Student: Which surface of the target does this nanobody cover?

Tutor: The target is a lipocalin-like domain-containing protein from Flavobacterium. The nanobody covers strands rich in aromatic and acidic residues, plus neighbouring loops. All structures and binding changes here are computed, not measured.

Student: The target sequence is: MKKLLYLFTFLMIILSSCSSDDSDGIAINSGNLLGKWYLKGGTTNNGSFENHTHDCTTNKDFQEFFNNGEITFNGYNTECSLDEIETSLWFLNGNTLTVTNTNFDPMIYEYEYVIESLTSNELILRETVSEPEGTFVYRSTYTRN

The starting nanobody is: EVQVVESGGGLVQPGGSLRLSCAASGFSSDMRISRMGWYRQAPGNQHERVAIIERDGSTDYPDSVKGRFTISRDNAKNTGYLQMNSLKSEDTAVYYCATLFPSYGAIRLIYWGQGTQVTVSS

Numbering runs sequentially along each chain, not by an antibody scheme. Does the binder variant R55L+G105P+I107N make the association less stable?

Tutor: Yes, predicted stability falls. Originally, binder R55 forms a salt bridge with target E131, G105's backbone hydrogen-bonds to target Y142, and I107 rests on the target strands around I71 and F73. Proline removes a backbone donor and asparagine is polar, but the variant has no reliable pose, and no single swap can be blamed.

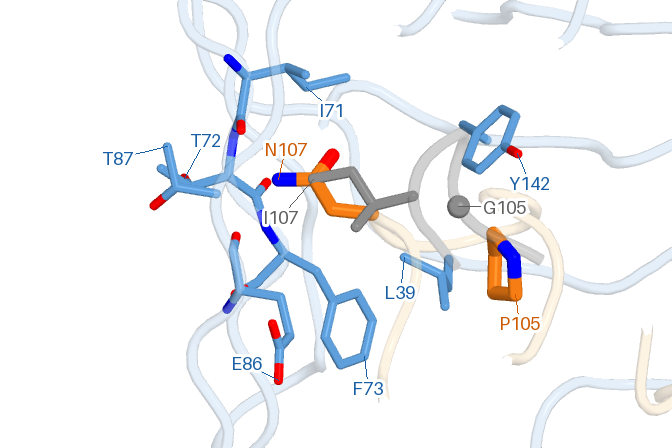
I107N and G105P laid onto the earlier pose near target I71, F73 and Y142, with old side chains gray, new ones orange and target residues blue. These views use one predicted model apiece and draw its polar contacts as dashes; the text counts only contacts that most of the models share.

Student: So if I introduce R32S+R55P+I110F, does binding go down?

Tutor: Yes, it is predicted to drop. The original side chains touch target Y138, E131 and the N103–F104 loop, respectively. The variant's placement is uncertain, so any of these contacts could be involved.

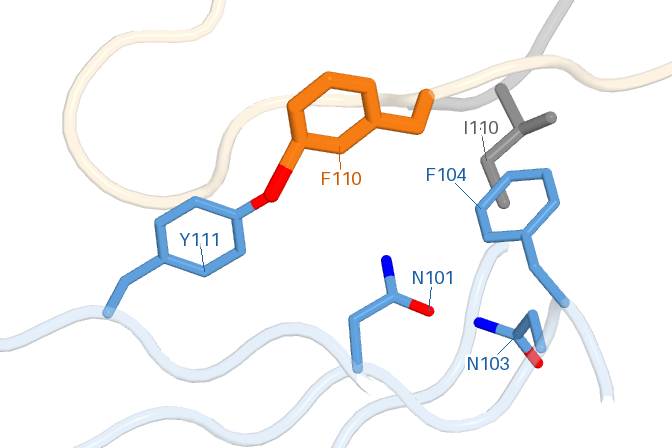
I110F beside target N103 and F104.

Student: How would binding shift if the binder took on L100R?

Tutor: It would likely weaken in the model. Binder L100 lies against target F104. A long, positive side chain may fit poorly there, though no dependable pose shows this.

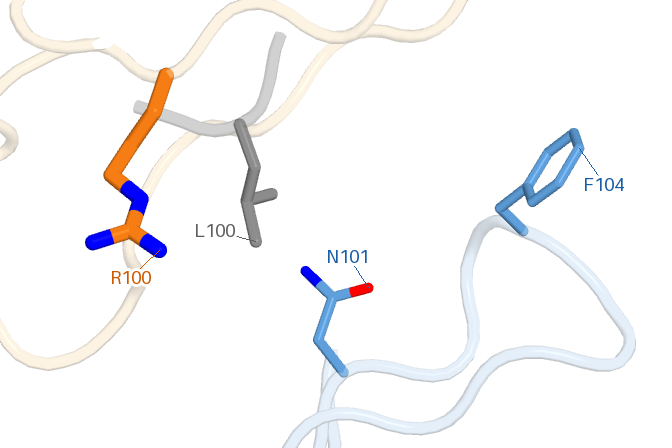
L100R beside target N101 and F104.

Student: I need a binder at least as good as the working design. Does R108P clear that bar?

Tutor: Yes, it is predicted to match it. In CDR3, R108 hydrogen-bonds to target N101 and Y113 and pairs with E127. Proline gives those up but touches target Y109 and Y111. Binder R32 takes over the salt bridge, which may compensate.

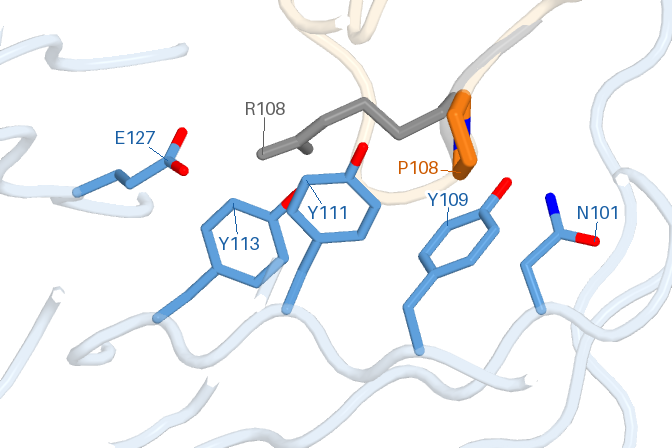
R108P among target Y109, Y111, Y113 and E127.

Student: How does R108K affect the thermodynamic favourability of binding?

Tutor: It is about unchanged in the prediction. Lysine, also long and positive, keeps the contacts with target Y111, Y113 and E127. Neither swap at this position is carried forward.

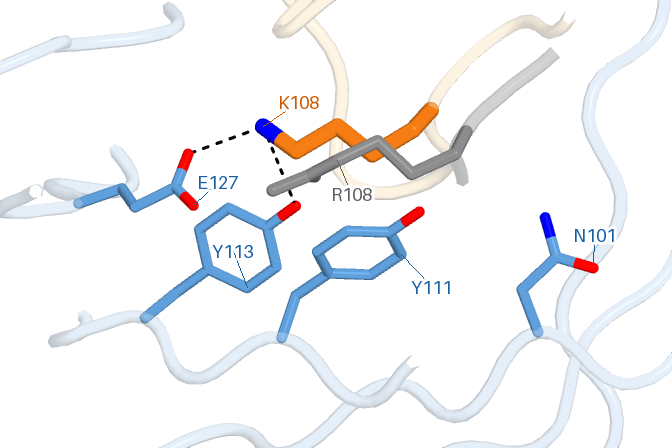
R108K among target Y111, Y113 and E127.

Student: Does R55H+D56T make the association less stable?

Tutor: Yes, the modelled association is less stable, with no clear pose. Binder D56 only grazes the target around E131, while R55 pairs with that glutamate. Mostly neutral histidine probably cannot replace that attraction, though the swaps are not separated.

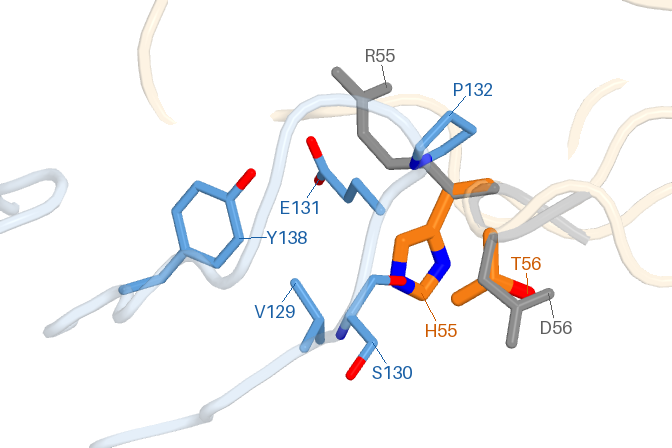
R55H and D56T laid onto the earlier pose near target S130, E131 and P132.

Student: If I introduce I52T+D60L, does binding go down?

Tutor: Yes, predicted binding drops. In CDR2, D60 leans on target M107 and I52 brushes it. Leucine might seem to suit methionine, so these contacts don't explain the loss, and the new ones are uncertain.

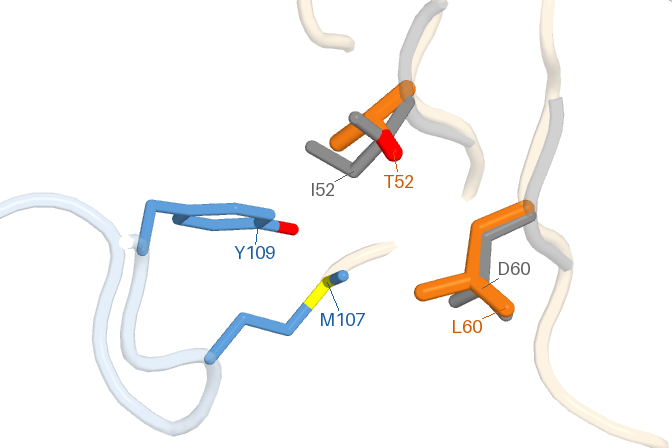
D60L and I52T laid onto the earlier pose near target M107 and Y109.

Student: How would binding shift with E54L?

Tutor: It is expected to weaken. Binder E54 only skims target Y109, and the variant cannot be placed reliably, so the cause is unclear.

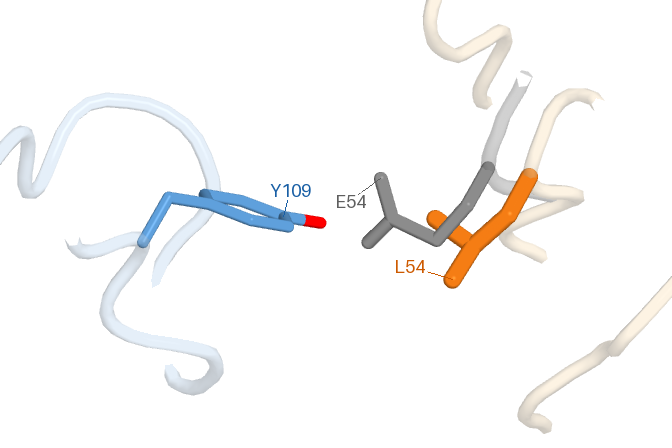
E54L beside target Y109.

Student: Is Y104W+R108P+I110T at least as good as the working design?

Tutor: Yes, it is predicted to be about level, so the starting design stays. Tryptophan trades tyrosine's contact with target L39 for G41, G42 and S140. Threonine adds a hydrogen bond to target E86, while proline drops the links to target Y113 and E127. Gains and losses may cancel.

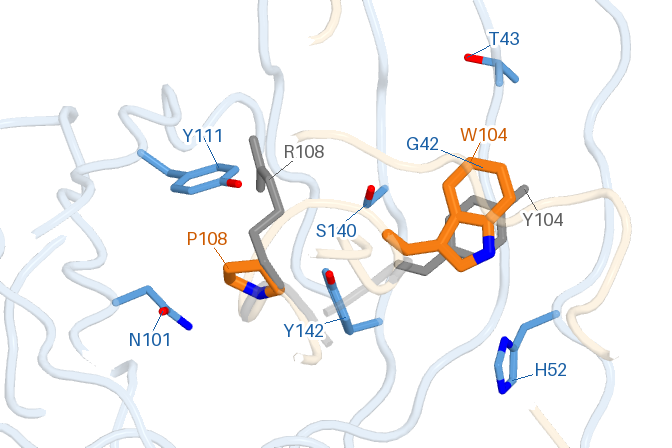
Y104W and R108P near target G42, H52, Y111 and S140.

Student: How does R55F+I110F affect the favourability of binding?

Tutor: Computed favourability goes down, and the pose is unresolved. Phenylalanine cannot keep arginine's salt bridge to target E131, and at binder position 110 it may crowd target N103 and F104. Either could be responsible.

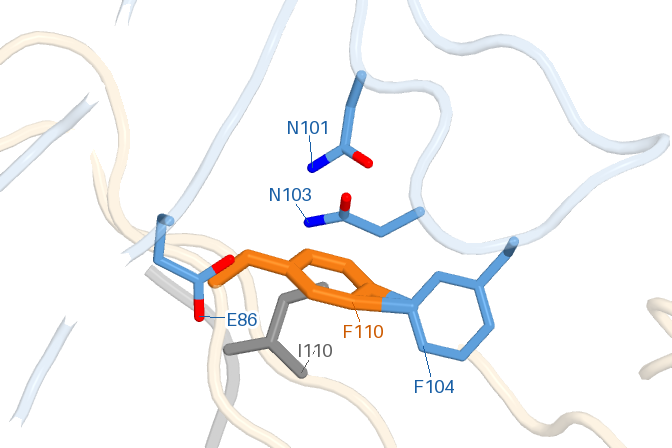
I110F near target E86, N103 and F104.

Student: Does T99F destabilise the association?

Tutor: Yes, according to the prediction. Binder T99 has no consistent target contact, and the variant has no trustworthy pose. A bulky ring might disturb the base of CDR3, but the contacts offer no explanation.

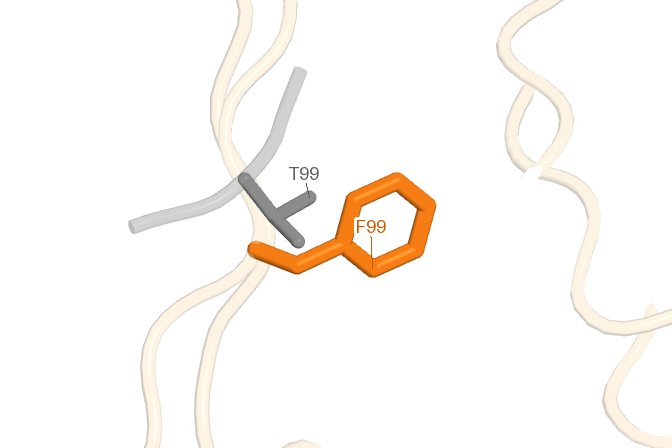
T99F, with no target residue close enough to draw.

Student: If I introduce R32T, does binding go down?

Tutor: Yes, it drops in the model. In CDR1, R32 lies against target Y138. Threonine may be too short to reach the target, though its placement is unknown.

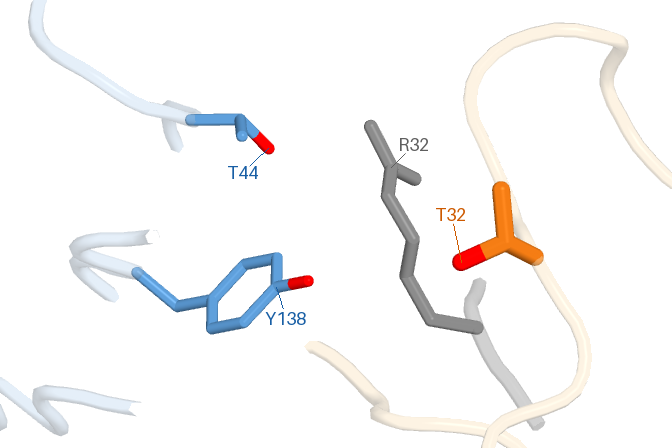
R32T near target T44 and Y138.

Student: How would binding shift with Y104W alone?

Tutor: It is predicted to strengthen, and this becomes the working design. Tyrosine touches target L39 and H52. Tryptophan keeps H52, spreads across target G41, G42, T43, E50 and S140, and adds a backbone hydrogen bond to S140. Glycines leave a strand's surface open, which probably suits the broader ring.

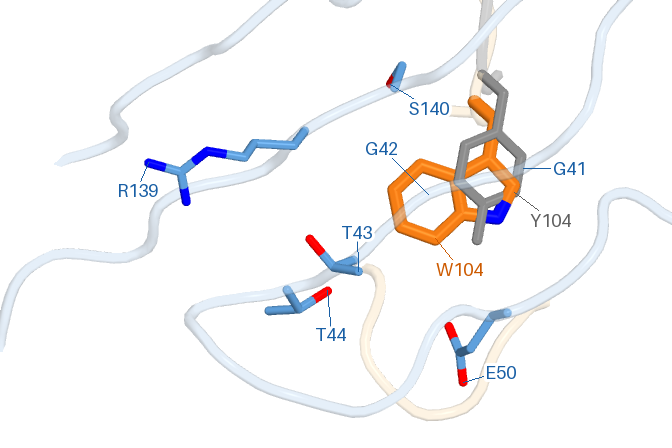
Y104W near target G41, G42, T43, E50 and S140.

Student: Does W104L+I107A+L109F clear that new bar?

Tutor: No, its predicted binding falls far short, with no settled pose. Leucine lacks the broad ring, alanine offers little to the target's I71 patch, and phenylalanine may crowd the spot where binder L109 meets target F73 and E86. Their separate effects are unknown.

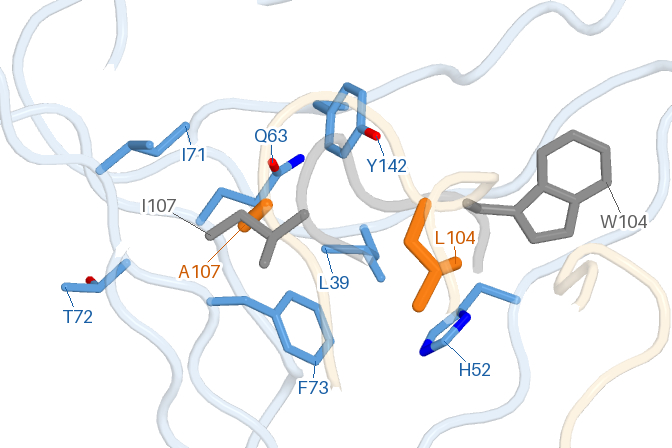
W104L and I107A near target H52, I71, F73 and Y142.

Student: How is favourability affected by R35I+L100E+I110T?

Tutor: It goes up in the prediction, and all three swaps are kept. Binder I35 loses arginine's hydrogen bond to target Y109 but touches both that ring and F104. Where leucine only rested on target Y109 and Y111, glutamate hydrogen-bonds to target N101 and Y111 and touches F104. Binder T110 contacts target N103 as well as F104, and framework Y39 gains bonds to the target backbone at F104 and D105. Together they seem to fit this loop better, though none earns the credit alone.

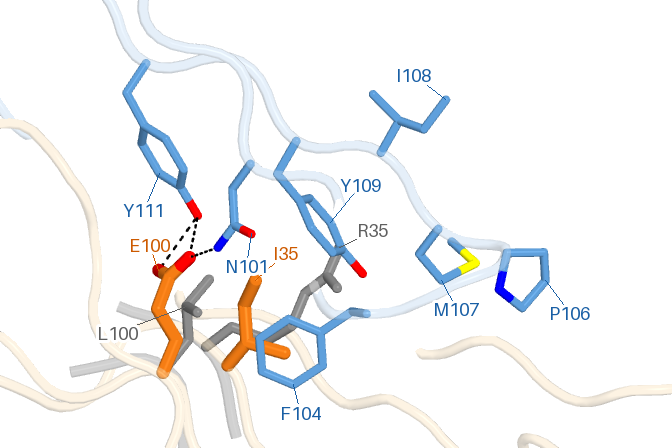
R35I and L100E near target N101, F104, Y109 and Y111.

Student: Does P102R+I107V make the association less stable?

Tutor: No, it is predicted to become far more stable, and both swaps join the working design. Binder P102 has no lasting contact, whereas arginine forms a salt bridge with target E127 and lies against Y138. Valine keeps isoleucine's contacts. That suggests arginine drives the gain, but no variant isolates it.

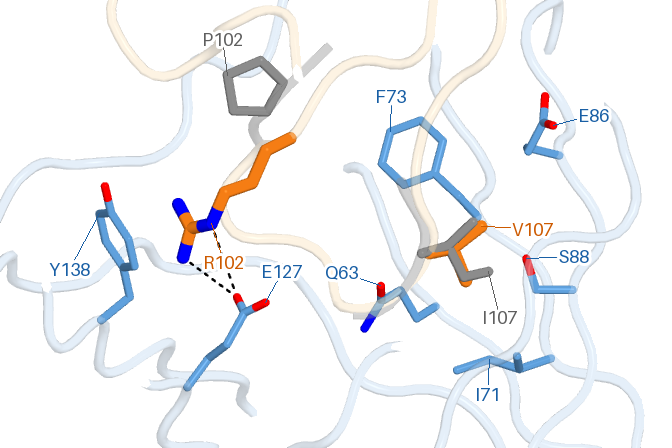
I107V and P102R near target I71, F73, E127 and Y138.

Student: If I introduce S34A+R108N, does binding go down?

Tutor: Yes, modelled binding drops. Binder position 34 has no stable contact either way. Asparagine loses the salt bridge to target E127 and only grazes target Y111, and binder A106 loses its backbone bond to target Y113. Proline was tolerated earlier without that bridge, so lost packing may matter more, though S34A could contribute.

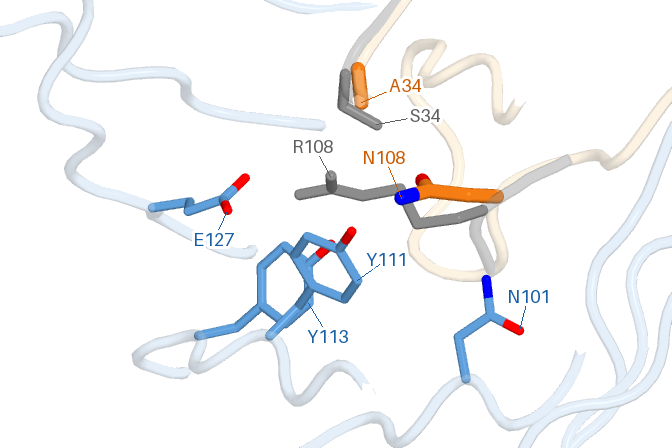
R108N and S34A near target Y111, Y113 and E127.

Student: Which design comes out best overall?

Tutor: The one carrying R35I+L100E+P102R+Y104W+I107V+I110T, predicted to bind far better than the start. Its sequence is: EVQVVESGGGLVQPGGSLRLSCAASGFSSDMRISIMGWYRQAPGNQHERVAIIERDGSTDYPDSVKGRFTISRDNAKNTGYLQMNSLKSEDTAVYYCATEFRSWGAVRLTYWGQGTQVTVSS

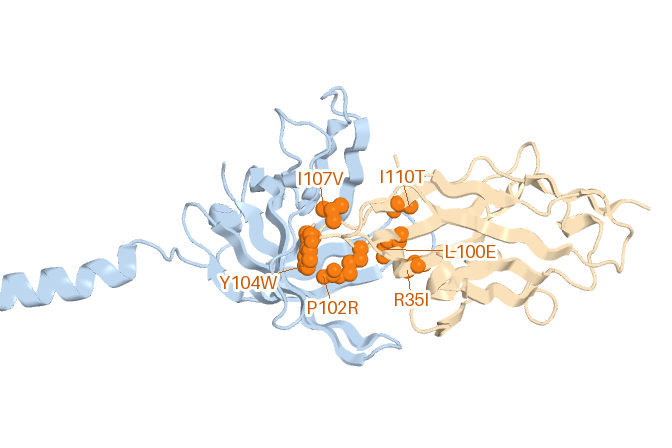
The whole final complex, with the target pale blue, the binder pale orange and side chains that differ from the start as orange spheres.

Student: So what does this target want from a binder?

Tutor: The predictions favour an interface carried mainly by CDR3. Tryptophan at 104 covers target G41 and G42, while branched hydrophobic residues at 107 and 109 meet target F73. Arginine at 102 pairs with target E127, and position 108 seems to need a side chain that rests on target Y111. Around target F104, they favour binder I35, E100 and T110 as a set, supported by framework Y39.

They also favour keeping binder R55 opposite target E131, although it is only ever replaced alongside other swaps. They argue against R32T, E54L, T99F and L100R, and against combinations that strip bulk from binder positions 104 and 107 or put phenylalanine at 110.